User: The target is a DUF2188 domain-containing protein from Actinomycetes.

Target sequence: MMDRTVLHVVPRSGHWHVEKDEVGVATSDTKEKAVELAREAAGRSKPSQVVVHGEDGQIQDEFTYQDDPFPPRG

Starting antibody Fv, with heavy (HC) and light (LC) chains each numbered sequentially: VH: QVQLVQSGAEVKKPGASVKVSCKAFGYTFTDYNMHWVRQAPGQGLEWVGWINPYSGLTNYAQKFQGRVTMTRDTSISTAYMELSRLRSDDTAVYYCARDNGGYGSFEIWGQGTMVTVSS VL: DIQMTQSPSSVSASVGDRVTIACRASESVRRYLNWYQQRPGKAPQLLIYAASRLHSGVPSRFSGSGSGTDFTLTINSLQPEDFATYYCQQVIKKPQTFGGGTKLEIK

This is the structural model for those sequences.
């Protein structure tokens, strides 16, 4: 089974890095912007995940991107 | 070459403290969290805690709360672990290990520091 | 705390054998599971991260599988240098915990 693409948003020396399979692909001064960049990249690379770390290195959030068999609400 | 070099072996009496150092080479010290792991003779690996060398933020296993202090000196790329009120069951090899971030793998380990606690 | 249980605690095998080591977590760790090899007198070395991804330089005879709570390390065609102790580690939440280890001994 092929692993899906995983992008990690991690703190690095006061900045935020977007890492794809441990290779840096983007950097931002803010976590929010790094998450935005990671989600955009993940949306282009489905199936994919974005895993967001806090300043303490713990996983705080995750976003999953794949074709959803369930339609949006509403 | 990326490596972690630890201070030498220590022999201590019960009730004393020990401070082990871990100097980083070949990478930006403040980019990665540093973990401490110990291994008693013939036993498995036990996580002690970690430090973010940039911020100084720490987290310790509950077993060590109140007895362990992790610090760093960014000017010499060195992390420290101090364990106080030593007991005989603190006898172990103490390792530092660098967290790779994302998947949390410990890619780089120090050579280990034997701490022996005996009366 | 998440408890990690390895089995067997030791195994005797010969060069060329295939060995499988199991690791079970007390709650889901998803794919945040790493494997380490420790040779006598040496620090542990990373073999596999993210349950199944080989660390750079690790021979392809090593493989990992699983997700959630049940994980397996497989060594195909054992070599003399593979006789060591193997540890799994969960890294989904602190404290990051290790399995008790599996000692692989030469028969």

Model: All structures and effects here are computed, from predictions assessed at the binding interface, rather than measured.

User: What happens with HC Y54Q and LC Y49K?

Model: Predicted affinity decreases sharply. HC Y54 in CDR-H2 originally rests against target S13 and G14, while framework residue LC Y49 grazes target E22. The variant cannot be placed reliably, so its contacts are unknown. The starting design remains the reference.

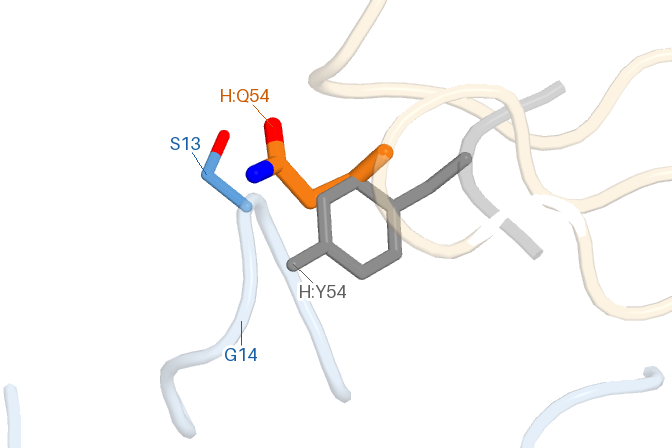
HC Y54Q is shown near target S13 and G14, with the old side chain gray, the new one orange and target residues blue. In every panel, a dashed line is a polar contact in that particular model; a bond that most other predictions lack is treated as absent in the text.

User: What about HC Y32E with HC G101Q?

Model: This also brings a large decrease in predicted affinity and is dropped. In the reference, HC Y32 in CDR-H1 lies against target R12, and HC G101 in CDR-H3 skims target V10 and R12. Losing the aromatic ring may matter, but there is no dependable model of the variant to confirm it.

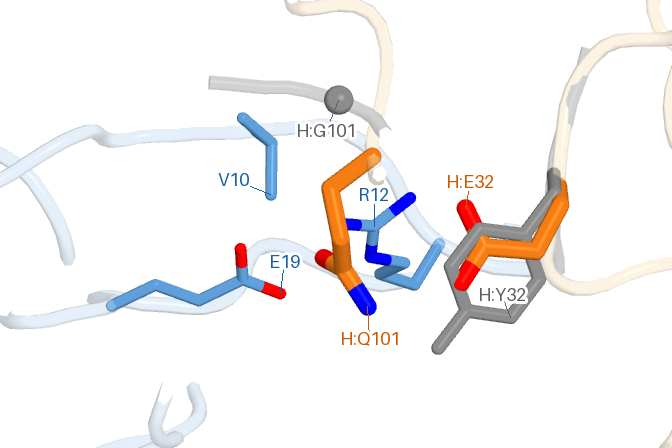
HC G101Q and Y32E are overlaid on the earlier design's pose, beside target V10, R12 and E19.

User: And HC G101I with LC R53H?

Model: Predicted affinity increases, making this the reference. Where glycine offered little, HC I101 nestles against target V10 and H53, and HC N100 also gains contact with target E22. In CDR-L2, LC H53 gives up arginine's salt bridge to target D21. The added hydrophobic contact plausibly outweighs that loss, though the substitutions are not tested separately.

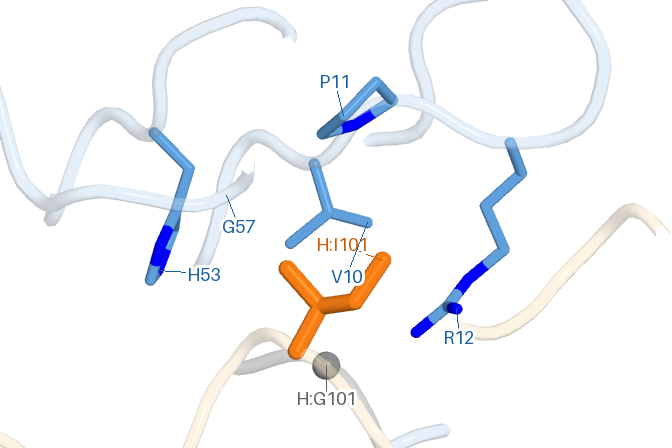
HC G101I is shown with target V10, P11, R12 and H53.

User: How do HC G102Y and LC R30H fare?

Model: Predicted affinity is about the same, so the reference stands. HC G102 hydrogen-bonds through its backbone to target H8 and H53. Tyrosine instead leans on target H8, V10 and E22, with hydrogen bonds to E19 and the E22 backbone. Meanwhile, LC H30 in CDR-L1 loses the salt bridge to target E62, and HC N100 releases target R12 and E22. Gains and losses may cancel.

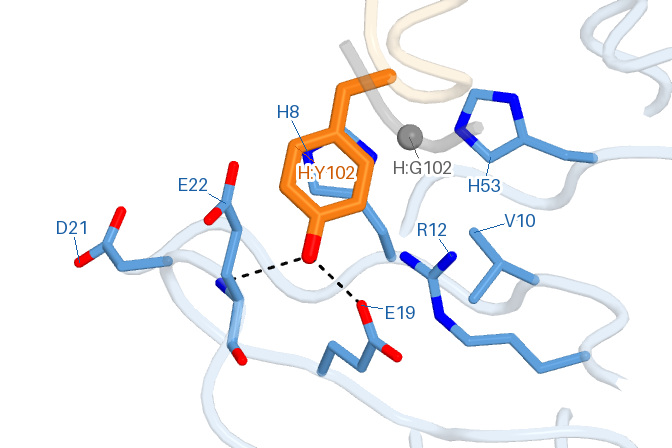
HC G102Y appears among target H8, V10, E19, E22 and H53.

User: What do HC Y103A and HC E107Y do?

Model: They greatly decrease predicted affinity, and neither is kept. In the reference's CDR-H3, Y103 sits against target H8, and HC E107 lies near the like-charged target E22. Alanine may remove an important aromatic support, but the variant's binding geometry is too uncertain to assign a cause.

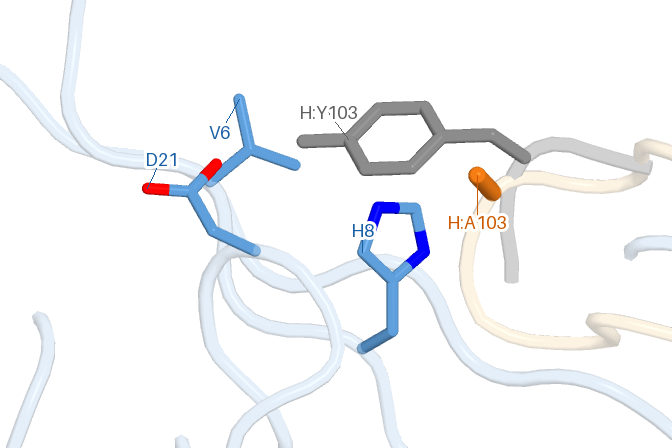
HC Y103A is shown with target V6, H8 and D21.

User: What about HC Y32S with HC S105H?

Model: Predicted affinity decreases, leaving the reference in place. HC S32 loses tyrosine's contact with target R12, while HC position 105 in CDR-H3 only brushes target E22 with either residue. HC N100 also loses contacts with target R12 and E22. Both variants replacing HC Y32 fare poorly, suggesting that the target arginine favors a broad ring beside it, although each carries another substitution.

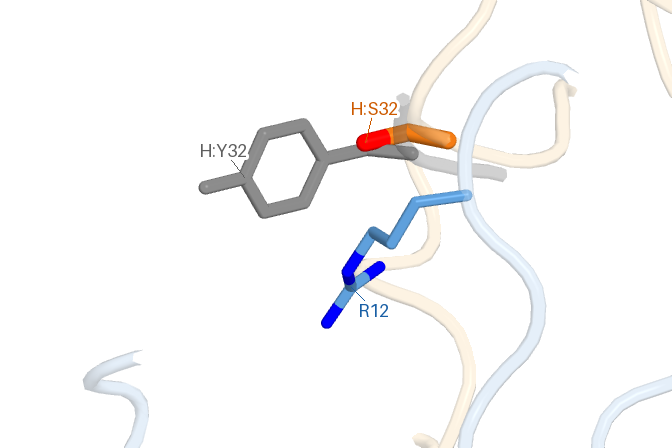
HC Y32S is shown beside target R12.

User: And HC G102S with HC G104R?

Model: This pair increases predicted affinity and becomes the reference. HC S102 keeps the backbone hydrogen bonds to target H8 and H53, fits against H8 and adds a hydrogen bond to E19. HC R104 reaches target G57, touching it and hydrogen-bonding to its backbone, where glycine had no lasting contact. Both may help, since they give CDR-H3 new hydrogen-bond donors while preserving its backbone bonds.

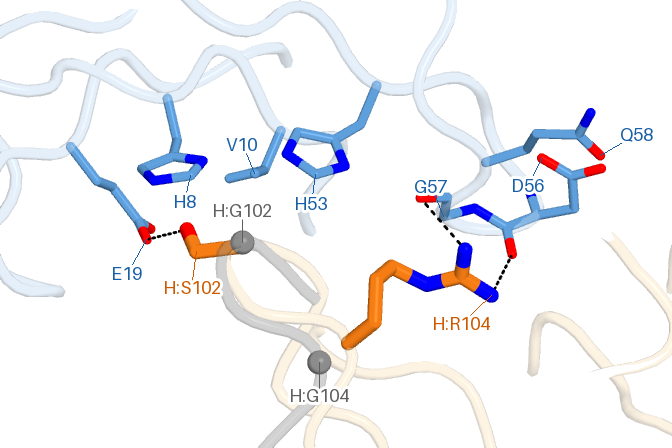
HC G102S and G104R appear with target H8, E19, H53 and G57.

User: What follows from HC T30Y and LC K94T?

Model: A decrease in predicted affinity, so both are discarded. HC T30 in CDR-H1 hydrogen-bonds to target S13 through its side chain and backbone, whereas the bulkier tyrosine hardly meets it. In CDR-L3, LC T94 trades lysine's salt bridge with target D56 for a faint touch. Either loss could be responsible.

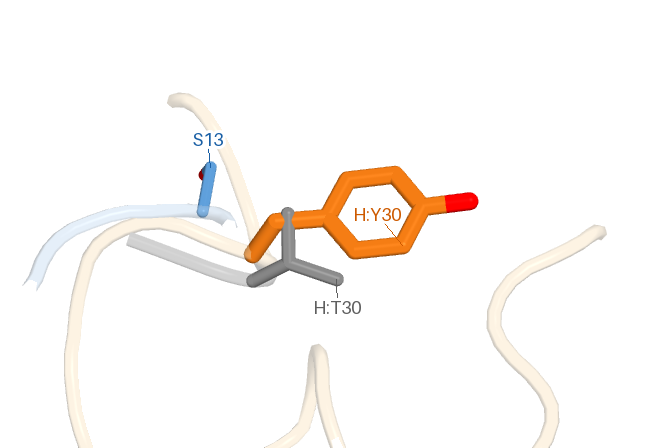
HC T30Y is shown beside target S13.

User: How about HC L57Y with HC I101N?

Model: Predicted affinity decreases, and the reference holds. In CDR-H2, HC Y57 settles against target D56, where leucine only grazed E55. However, HC I101 in the reference contacts target V10, P11 and H53, with a backbone hydrogen bond to H53, and asparagine retains only V10. HC Y32 and R104 also lose packing contacts. A polar amide seems less suited than isoleucine to this largely nonpolar patch, though its effect is not isolated.

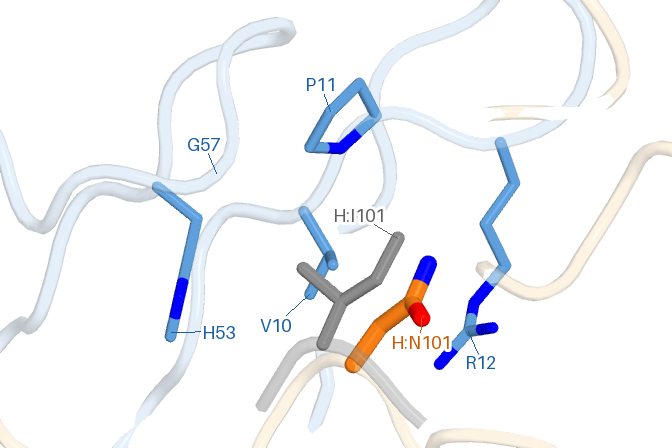
HC I101N appears with target V10, P11, R12 and H53.

User: What happens with HC E107K and LC K94Y?

Model: Predicted affinity increases, and both substitutions join the reference. HC K107 turns a likely repulsion from target E22 into a salt bridge. LC Y94 gives up the salt bridge to target D56, but lies across D56 and Q58 and hydrogen-bonds to the D56 backbone. Better charge matching and broader loop coverage could each contribute.

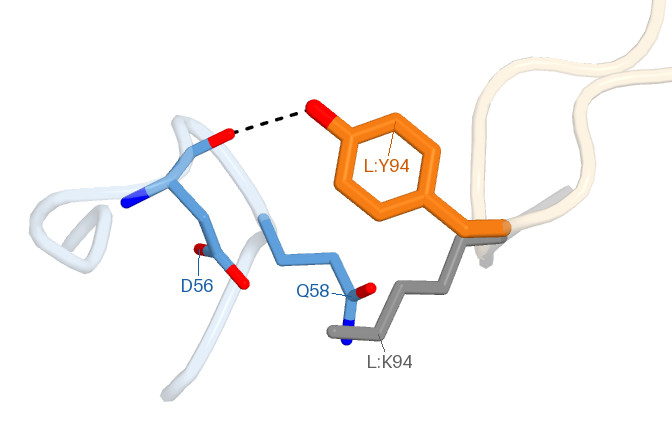
LC K94Y is shown with target D56 and Q58.

User: And HC N100S with LC R30K?

Model: There is little change in predicted affinity, so neither is adopted. In CDR-H3, HC S100 keeps the backbone hydrogen bond to target R12 but loses asparagine's contacts with E22, which suggests those are dispensable here. LC K30, still positive, preserves the salt bridge to target E62.

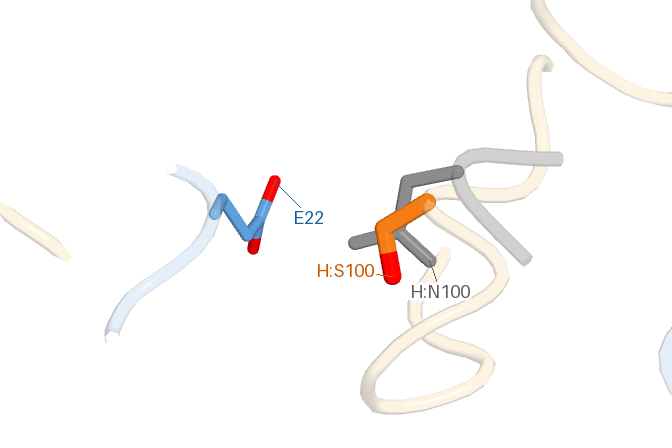
HC N100S is shown near target E22.

User: What do HC T28Y and LC Y32L do?

Model: They leave predicted affinity roughly level and the reference unchanged. HC T28 in CDR-H1 only skims target S13, and tyrosine finds no stable partner. In CDR-L1, LC Y32 contacts target I59 and hydrogen-bonds to E62, while leucine merely brushes I59. New contacts elsewhere, including HC R104 against target I59 and a hydrogen bond from HC Y103 to target H8, may compensate.

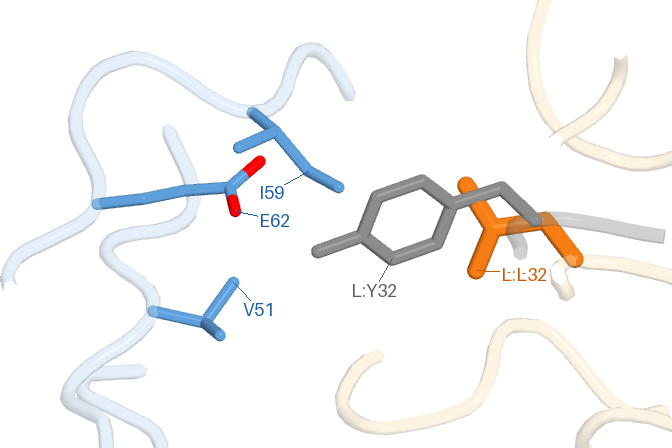
LC Y32L appears with target V51, I59 and E62.

User: What about HC Y54W with HC R104D?

Model: Predicted affinity decreases steeply, so the reference stays. HC W54 covers target S13 and G14 as tyrosine does. HC D104 loses arginine's hold on target G57 and only grazes that region, and LC Y94 no longer rests against target D56. Aspartate is the likelier cause: its side chain is short, cannot donate the same hydrogen bond and brings negative charge toward an acidic loop.

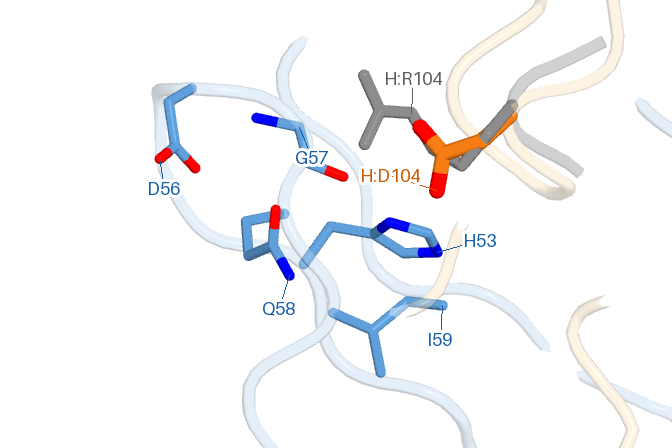
HC R104D is shown with target H53, D56, G57, Q58 and I59.

User: How do LC R30K and LC R31I fare?

Model: Predicted affinity is essentially unchanged, and the pair is not carried forward. Lysine again maintains the salt bridge to target E62, suggesting that either positive side chain serves. Neighboring LC position 31 makes no persistent target contact as arginine or isoleucine.

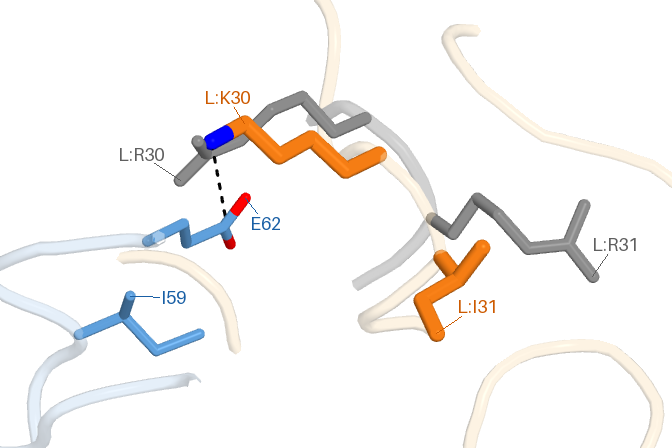
LC R30K and R31I appear with target I59 and E62.

User: And HC Y54I with LC Y94T?

Model: The variant decreases predicted affinity and is set aside. HC I54 keeps contact with target S13 but loses G14. LC T94 gives up tyrosine's contacts with target D56 and scarcely reaches Q58. Smaller side chains probably cover these loops less well, though their individual effects are unresolved.

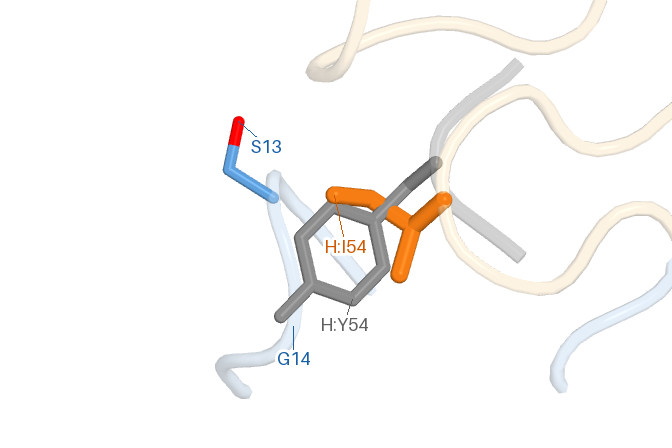
HC Y54I is shown beside target S13 and G14.

User: Which design is best overall, and what does this target want from a binder?

Model: The best carries HC G101I, G102S, G104R and E107K, with LC R53H and K94Y. Its predicted affinity is far higher than the starting design's, and its interface is modelled with moderate confidence.

Final sequence: VH: QVQLVQSGAEVKKPGASVKVSCKAFGYTFTDYNMHWVRQAPGQGLEWVGWINPYSGLTNYAQKFQGRVTMTRDTSISTAYMELSRLRSDDTAVYYCARDNISYRSFKIWGQGTMVTVSS VL: DIQMTQSPSSVSASVGDRVTIACRASESVRRYLNWYQQRPGKAPQLLIYAASHLHSGVPSRFSGSGSGTDFTLTINSLQPEDFATYYCQQVIKYPQTFGGGTKLEIK

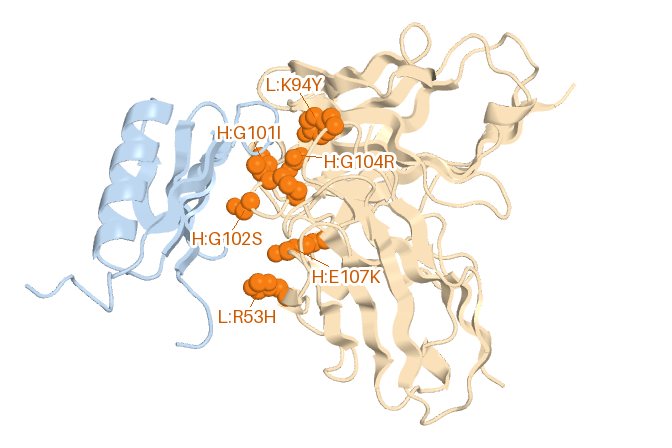
The whole final complex shows the target in pale blue and the binder in pale orange, with side chains that differ from the start as orange spheres.

The predictions favor a CDR-H3 that fits closely against the target's strands. That means a hydrophobic side chain at HC 101 for target V10, P11 and H53, a small hydrogen-bond donor at HC 102 for target E19, and an aromatic ring at HC 103 for target H8. They also favor a long positive side chain at HC 104 reaching the target G57 backbone, and positive charges at HC 107 and LC 30 facing target E22 and E62, respectively.

Around this core, the preferred residues are threonine at HC 30 for target S13, and tyrosines at HC 32 for target R12, HC 54 for target S13 and G14, and LC 94 for target D56 and Q58.

Because substitutions come in pairs, these preferences are inferences. On that basis, the predictions favor avoiding acidic residues at HC 104 and 107, polar amides at HC 101, bulk at HC 30, and smaller replacements for the tyrosines at HC 32, 54 and 103 and LC 94.